# Substitutions in a nanobody against an Asgard SCP2 domain protein

The target was an SCP2 sterol-binding domain-containing protein from the Asgard group.

Target sequence: MGTKEQVISALQKWAKKIEDPEVSDRFEDWSKTVQFTMKDLTAHFKFIIENQKARIEEGLDEAPSMSVITTSDIIIGITEGAIDPMEAFMNGDLEAKGNLPDLTKLEVLMDVDDED

Starting nanobody, numbered sequentially along the chain: EVQLQASGGGLVQAGGSLRLSCAASGRTDNILLMAWFRQAPGKEREFVTAIRLERGKTSYTDSVKGRFTISRDNAKNTVYLEMNSLKPEDTAVYYCATLLLPSGGDFYLFFNYFYWGQGTQVTVSS

Predicted starting complex, target first:
Amino acid sequence: MGTKEQVISALQKWAKKIEDPEVSDRFEDWSKTVQFTMKDLTAHFKFIIENQKARIEEGLDEAPSMSVITTSDIIIGITEGAIDPMEAFMNGDLEAKGNLPDLTKLEVLMDVDDED
Amino acid sequence: EVQLQASGGGLVQAGGSLRLSCAASGRTDNILLMAWFRQAPGKEREFVTAIRLERGKTSYTDSVKGRFTISRDNAKNTVYLEMNSLKPEDTAVYYCATLLLPSGGDFYLFFNYFYWGQGTQVTVSS
């Protein structure tokens, strides 16, 4: 079981990824909030994406564009490349809610590049 | 409604190969991904591999990486599972599954929203 600090650190890695020149163009003119819920920590985090930048705020958004429900160890494992996000979803360890274009963007964040 | 037809199972010696196929028919216009699961006797069904049809990205469980390959045809309605270097522990009923979106622009994805085909038996003898 991870900690809130570890979850925030993991989400911050994705926030930095959005600013990466190889990734940032995929988020041009795209401003959305992803609600992350860690069931094991009973904790919520807002991942706020605005104009190719992102920030994390602890707390619940009442009407997020997307939501992801999982556990701390799963989200940490995904961000470190130890857990395949598709496998986690297929095993029921991760739930996602949102429209298709938005979920496709979320997938870009979750994928660890296998470019080396 | 979508229908899934899995085929290609059989009996093979350890070290051998099989090719499974899964054809989707019916309402196929909003298929997000197609996947293979397997269930050995007395065990829970487990994820094997999936392919996302939009971009063709694949995922594999660790125990099959390097031995199994999922692919799709150009029409995006049939997927194949090439199984090489088969081991007795690969013996299972293999299930094809798909994640299908309802019509419209907005939807909600919940895990276990899969449509399942009938399984095909793969038996690997030592």

All structures and binding effects here are model predictions, and experiments might show something different.

## Step 1: R52D

Binder Arg52, in CDR2, lay against target Met86 and formed salt bridges with Glu107 and Asp111. Replacing it was predicted to be neutral, and the starting design was retained. Aspartate lost both bridges and brought a negative charge near target Glu107. The contacts do not explain this tolerance, though the bridges may have contributed little.

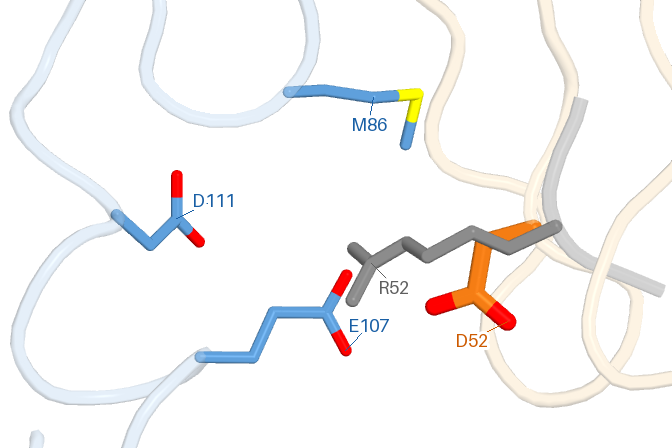
R52D with target Met86, Glu107 and Asp111; in close-ups, old side chains are gray, new ones orange and target residues blue. These views use one predicted model apiece and draw its polar contacts as dashes; a bond that most other predictions lack is treated as absent in the text.

## Step 2: L32V/S59L/L99F

Binder Leu32 touched target Leu100, and binder Leu99 touched Phe89. CDR2 Ser59 hydrogen-bonded to target Asp84 and rested on Met86. Computed binding went down. The complex could not be modelled reliably, so the cause is uncertain, although leucine cannot replace serine's side-chain hydrogen bond.

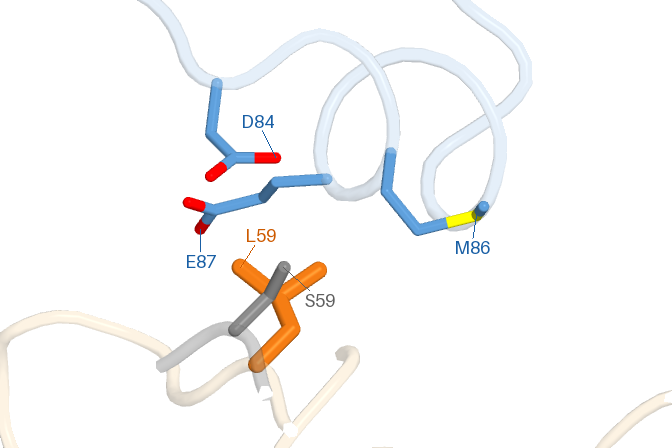
S59L with target Asp84, Met86 and Glu87.

## Step 3: A50W/G105Y/D106L

Binder Ala50 and Gly105 had no consistent target partners, and Asp106 only grazed target Asn99. The predicted effect was strongly negative. No trustworthy binding arrangement emerged. Three larger side chains may have crowded the interface or reshaped CDR3.

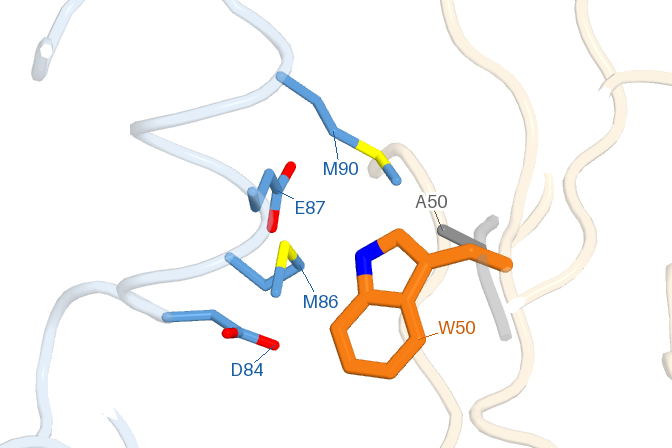
A50W with target Asp84, Met86, Glu87 and Met90.

## Step 4: S59N/D106G/F111E

This step replaced binder Ser59, bonded to target Asp84, along with the lightly engaged Asp106 and with Phe111, which lay on target Gly92. The combination was computed to be unfavorable. The nanobody's placement was again uncertain, leaving no contacts to interpret.

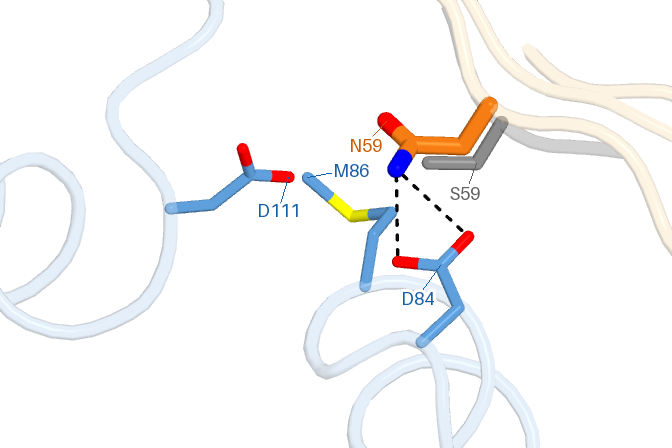
S59N with target Asp84, Met86 and Asp111.

## Step 5: L33P

In CDR1, binder Leu33 sat against target Met86 and Met90. Proline was predicted to be beneficial, and this became the best design so far. It touched only Met90, so added contact does not explain the gain. Its ring may have steadied the loop.

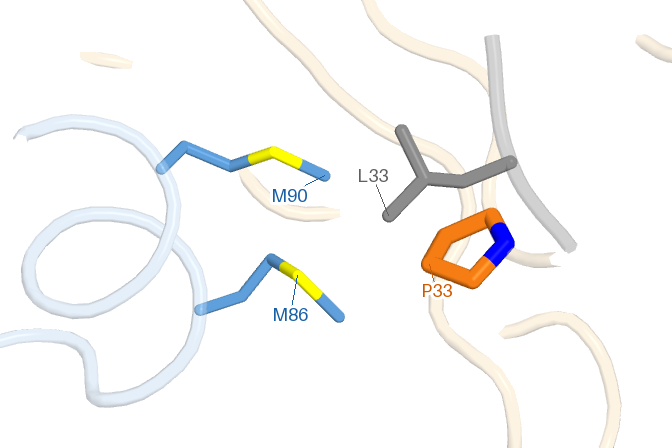
L33P with target Met86 and Met90.

## Step 6: R55S/F111R/F114L

Binder Arg55 lay near the like-charged target Arg26. In CDR3, Phe111 touched target Asn91 and Gly92, and Phe114 touched Met90. Computed binding went up, and all three substitutions were carried forward.

Ser55 removed the charge pairing, Leu114 still reached Met90, and Arg111 hydrogen-bonded to the target backbone at Phe89 and Met90. Binder Phe110 also gained a backbone hydrogen bond with target Ala96. Reduced repulsion and the new bonds could both have helped.

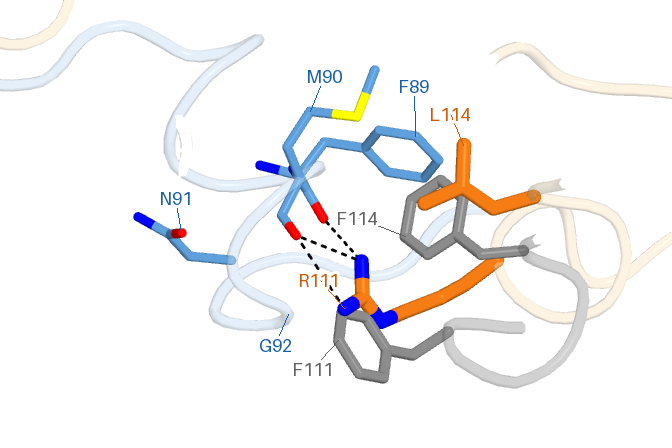
F111R/F114L with target Phe89, Met90, Asn91 and Gly92.

## Step 7: D106S/F110K/Y113N

Binder Phe110 was extensively engaged, touching target Met66, Phe89, Leu103 and the strand from Ala96 to Gly98. Binder Asp106 brushed Gly98 and Asn99, while Tyr113 had no regular partner. The predicted effect was positive, making this the best design so far.

Ser106 met target Lys97, Lys110 lay against Glu95, and Asn113 remained unengaged. The backbone bond to target Ala96 passed from binder position 110 to Leu109, which also reached Phe89. CDR3 apparently shifted along the target strand, perhaps into a better fit.

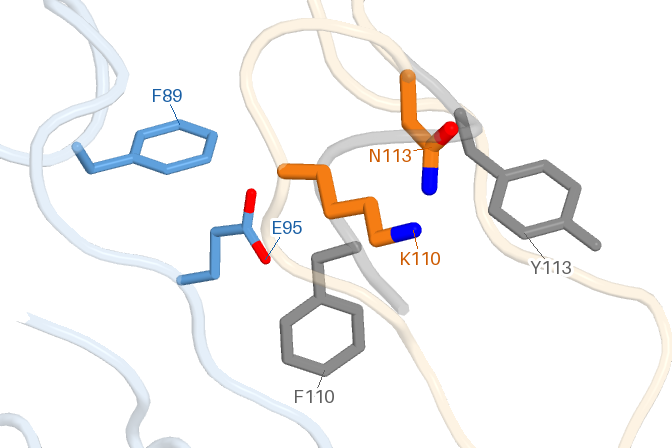
F110K/Y113N with target Phe89 and Glu95, the old binder overlaid on the new pose.

## Step 8: P33Y/S59D/F107L

Binder Pro33 now touched target Met86 and Met90, and Ser59 still bonded to Asp84. Binder Phe107 contacted target Leu100 and Leu103 and made a backbone bond with Gly98. Computed binding fell sharply.

Tyr33 added a hydrogen bond to target Glu107, but Leu107 lost Leu100, and Asp59 faced the negative Asp84. Repulsion and reduced nonpolar packing were plausible costs.

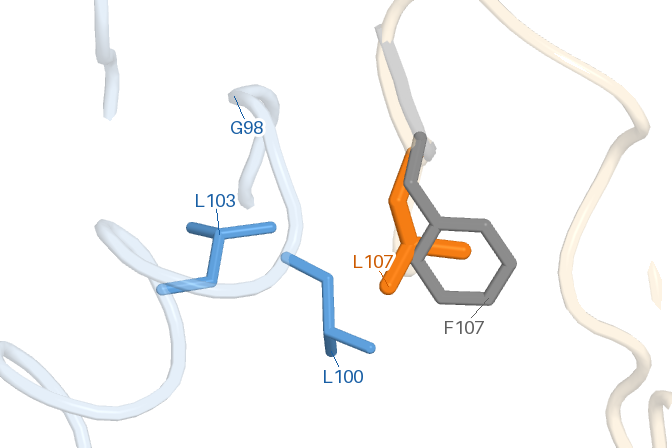
F107L with target Gly98, Leu100 and Leu103.

## Step 9: A50H/R52D/F107H

Binder Ala50 skimmed the two target methionines, 86 and 90. Arg52 bridged to target Glu107 and Asp111, and Phe107 lay on Leu100 and Leu103. The set was predicted to be highly deleterious.

His50 pressed on target Met86, Asp52 approached Glu107, and His107 kept both leucine contacts. Since R52D alone had been neutral in the starting design, polar histidines on nonpolar surfaces were reasonable suspects.

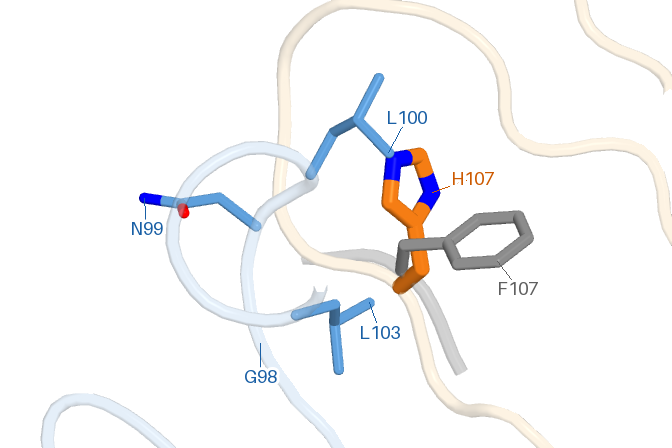
F107H with target Gly98, Asn99, Leu100 and Leu103.

## Step 10: Y108N/L109I/R111S

Binder Tyr108 rested on target Lys97, and Leu109 on Phe89, Ala96 and Leu103. Binder Arg111 bonded to the backbone of target Met90. The predicted effect was negative.

Asn108 still touched Lys97, and Ile109 kept the backbone bond to Ala96 but no longer packed against it. Ser111 lost the Met90 bond, probably being too short to reach, which may have contributed.

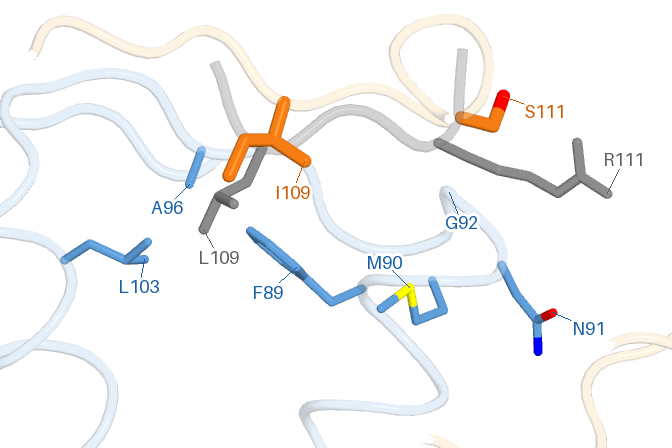
L109I/R111S with target Phe89, Met90, Asn91, Gly92, Ala96 and Leu103.

## Step 11: P33L/R52L/L99Q

Binder Pro33 contacted target Met86 and Met90, Arg52 held its salt bridges beside Met86, and Leu99 touched Phe89. These substitutions were computed to be favorable and gave the new best design so far.

The restored Leu33 covered both methionines, Leu52 kept the Met86 contact without salt bridges, and Gln99 only brushed Phe89. Binder Leu32 and Leu101 gained contact with target Leu103. Improved nonpolar packing may have outweighed the lost bridges, though no one substitution could be credited.

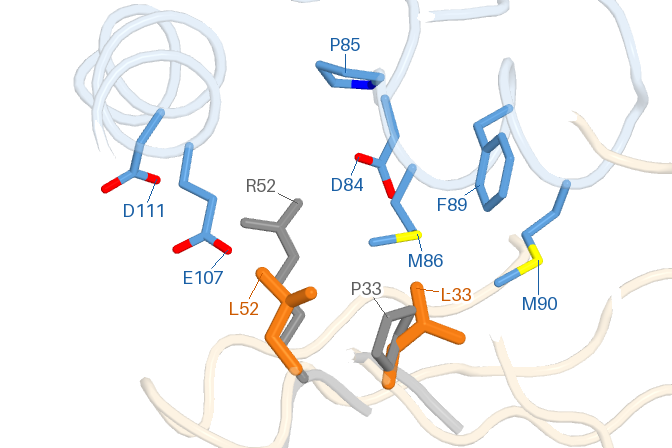
R52L/P33L with target Asp84, Pro85, Met86, Phe89, Met90, Glu107 and Asp111.

## Step 12: L33V/G105Y/L109N

Binder Leu33 spanned target Met86 and Met90. Gly105 and Leu109 made backbone bonds with target Leu100 and Ala96, respectively, and Leu109 also touched Phe89. Computed binding dropped steeply.

Val33 lost Met86, and both backbone bonds disappeared, although Asn109 bonded to the backbone of Phe89. Glycine may have allowed a loop shape that tyrosine could not adopt.

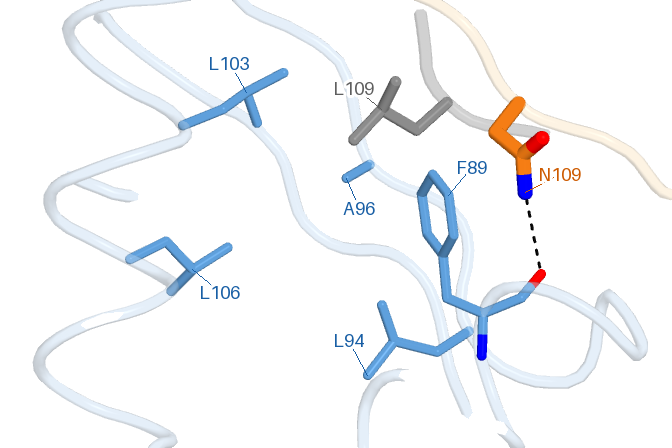
L109N with target Phe89, Leu94, Ala96, Leu103 and Leu106.

## Step 13: A35Y/Q99F/G104I

Binder Ala35 touched target Met90, while Gln99 and Gly104 made glancing contact with Phe89 and Leu100. The result was computed to be very unfavorable.

Tyr35 and Phe99 both met Met90, and Tyr35 bonded to the Met86 backbone. Ile104 found no lasting partner. Binder Leu33 lost both methionines and Thr61 lost its bond to target Glu87, suggesting that the added bulk displaced existing contacts.

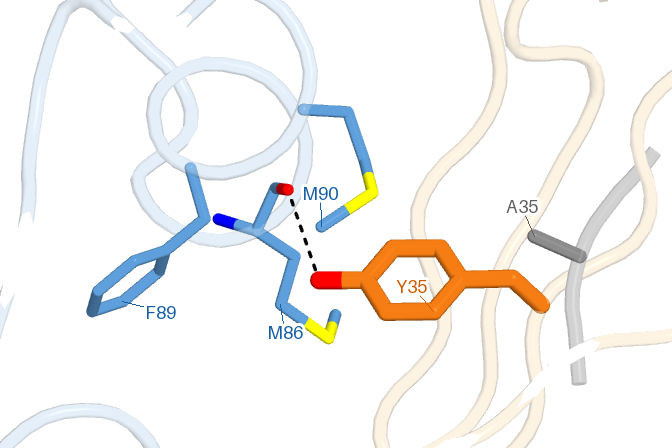
A35Y with target Met86, Phe89 and Met90.

## Step 14: L52E/S103N/F107Y

Binder Leu52 touched target Met86, and Ser103 had no stable partner. Phe107 was by now nestled among target Met66, Ala96 to Leu100, Leu103 and Leu106. The change was predicted to be deleterious.

Glu52 placed a negative charge near target Glu107, and Asn103 stayed unengaged. Tyr107 kept most contacts but lost Met66. Either the charge or a hydroxyl in the largely nonpolar pocket could have been responsible.

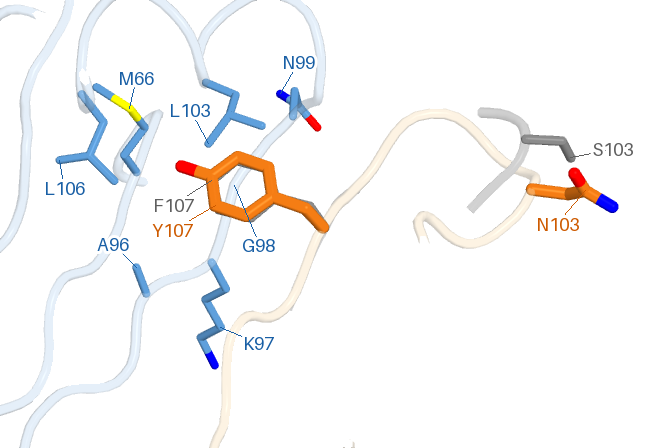
F107Y/S103N with target Met66, Ala96, Lys97, Gly98, Asn99, Leu103 and Leu106.

## Step 15: S59F/S106T/F107Y

Binder Ser59 bonded to target Asp84, Ser106 skirted Gly98 to Leu100, and Phe107 occupied its pocket. The predicted effect was strongly negative.

Phe59 kept Met86 but lost the Asp84 bond, while Thr106 met target Lys97 and Gly98. Tyr107 packed only against Leu100 and Leu103. The interface had probably weakened at both CDR2 and CDR3.

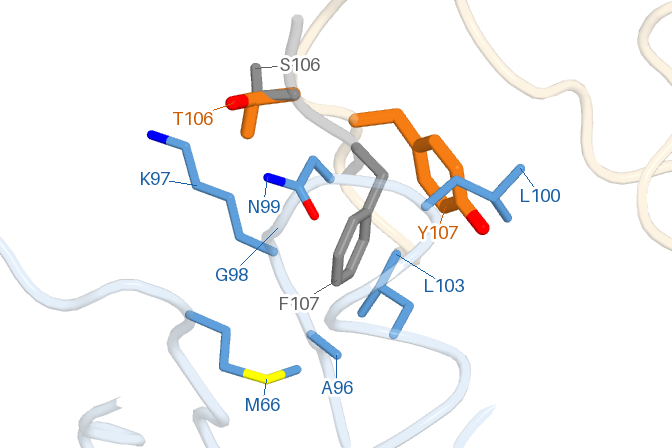
F107Y/S106T with target Met66, Ala96, Lys97, Gly98, Asn99, Leu100 and Leu103.

## Step 16: S59V/F107V/L109G

Binder Ser59, Phe107 and Leu109 hydrogen-bonded to target Asp84, Gly98 and Ala96, respectively, the last two through the backbone. Computed binding went down markedly.

All three bonds were lost. Val59 still lay on the target, but Val107 touched only Lys97, and Gly109 scarcely reached Phe89 and Ala96. The smaller CDR3 residues likely left the nonpolar surface poorly covered.

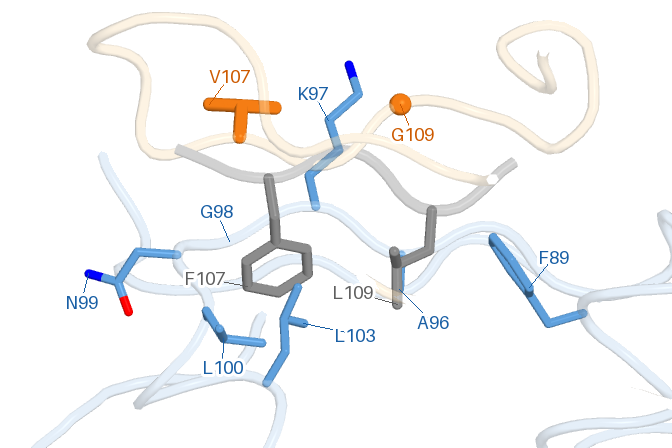
F107V/L109G with target Phe89, Ala96, Lys97, Gly98, Asn99, Leu100 and Leu103.

## Step 17: F107T

Here only binder Phe107, in the pocket lined by target Met66, Leu103 and Leu106, was replaced. Threonine was computed to be unfavorable. It preserved the backbone bond to Gly98 but packed against Leu103 alone. This isolated substitution suggested that the ring's packing mattered in addition to the backbone bond.

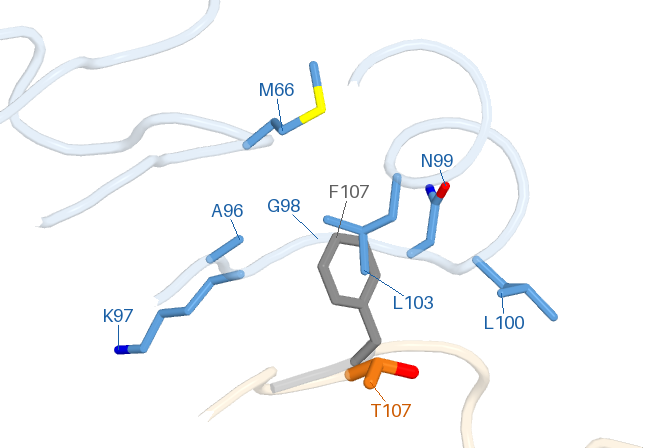
F107T with target Met66, Ala96, Lys97, Gly98, Asn99, Leu100 and Leu103.

## Step 18: G105Y/F107L/L109F

Binder Gly105 bonded to the backbone of target Leu100, Phe107 filled the pocket, and Leu109 lay on Phe89. The combination was predicted to be severely deleterious.

Tyr105 lost its hold on the target, and Leu107 packed only on Leu100 and Leu103. Phe109 gained packing on Ala96 and Leu103, evidently too little to compensate.

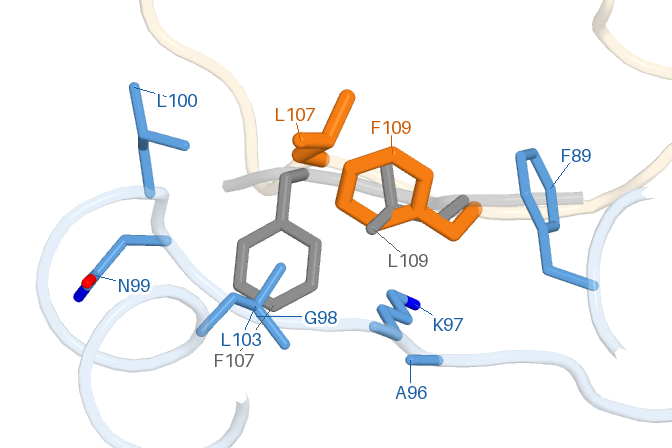
F107L/L109F with target Phe89, Ala96, Lys97, Gly98, Asn99, Leu100 and Leu103.

## What the predictions favor

The best design overall came from step 11. It carried R52L/R55S/L99Q/D106S/F110K/F111R/Y113N/F114L, had a confidently modelled interface, and was predicted to bind far better than the start.

Final nanobody: EVQLQASGGGLVQAGGSLRLSCAASGRTDNILLMAWFRQAPGKEREFVTAILLESGKTSYTDSVKGRFTISRDNAKNTVYLEMNSLKPEDTAVYYCATQLLPSGGSFYLKRNNLYWGQGTQVTVSS

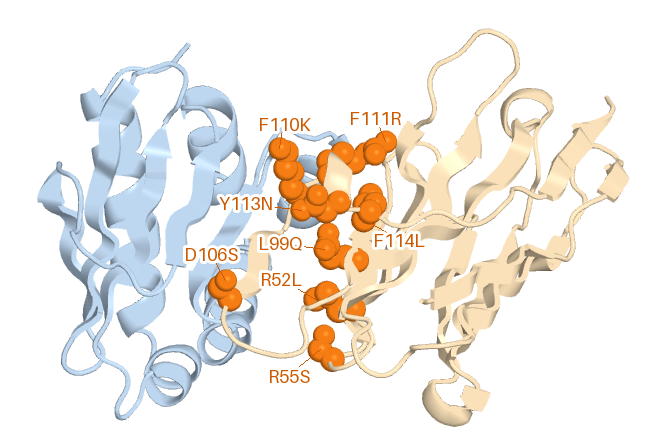
The final complex, with the target pale blue, the binder pale orange and side chains that differ from the start as orange spheres.

The predictions favor a CDR3 that follows the target strand, with binder Gly105, Phe107 and Leu109 making backbone bonds to target Leu100, Gly98 and Ala96. Phenylalanine suits position 107: every design replacing it lost predicted binding, although only threonine was tested alone. Leucine at 109 covers target Phe89, and arginine at 111 reaches the Met90 backbone.

Target Met86 and Met90 favor nonpolar partners: binder Leu33 and Leu52, framework Phe37 and Phe47, and small alanines at 35 and 50. At the polar edge, binder Ser59 and Thr61 bond to target Asp84 and Glu87, and Lys57 pairs with Asp111 and Asp114. Salt bridges from binder position 52 appear dispensable.

Mostly on the evidence of combined substitutions, the predictions argue against bulk at binder positions 35, 50 and 105, against replacing Ser59 or Leu109, and against smaller or more polar side chains at 107.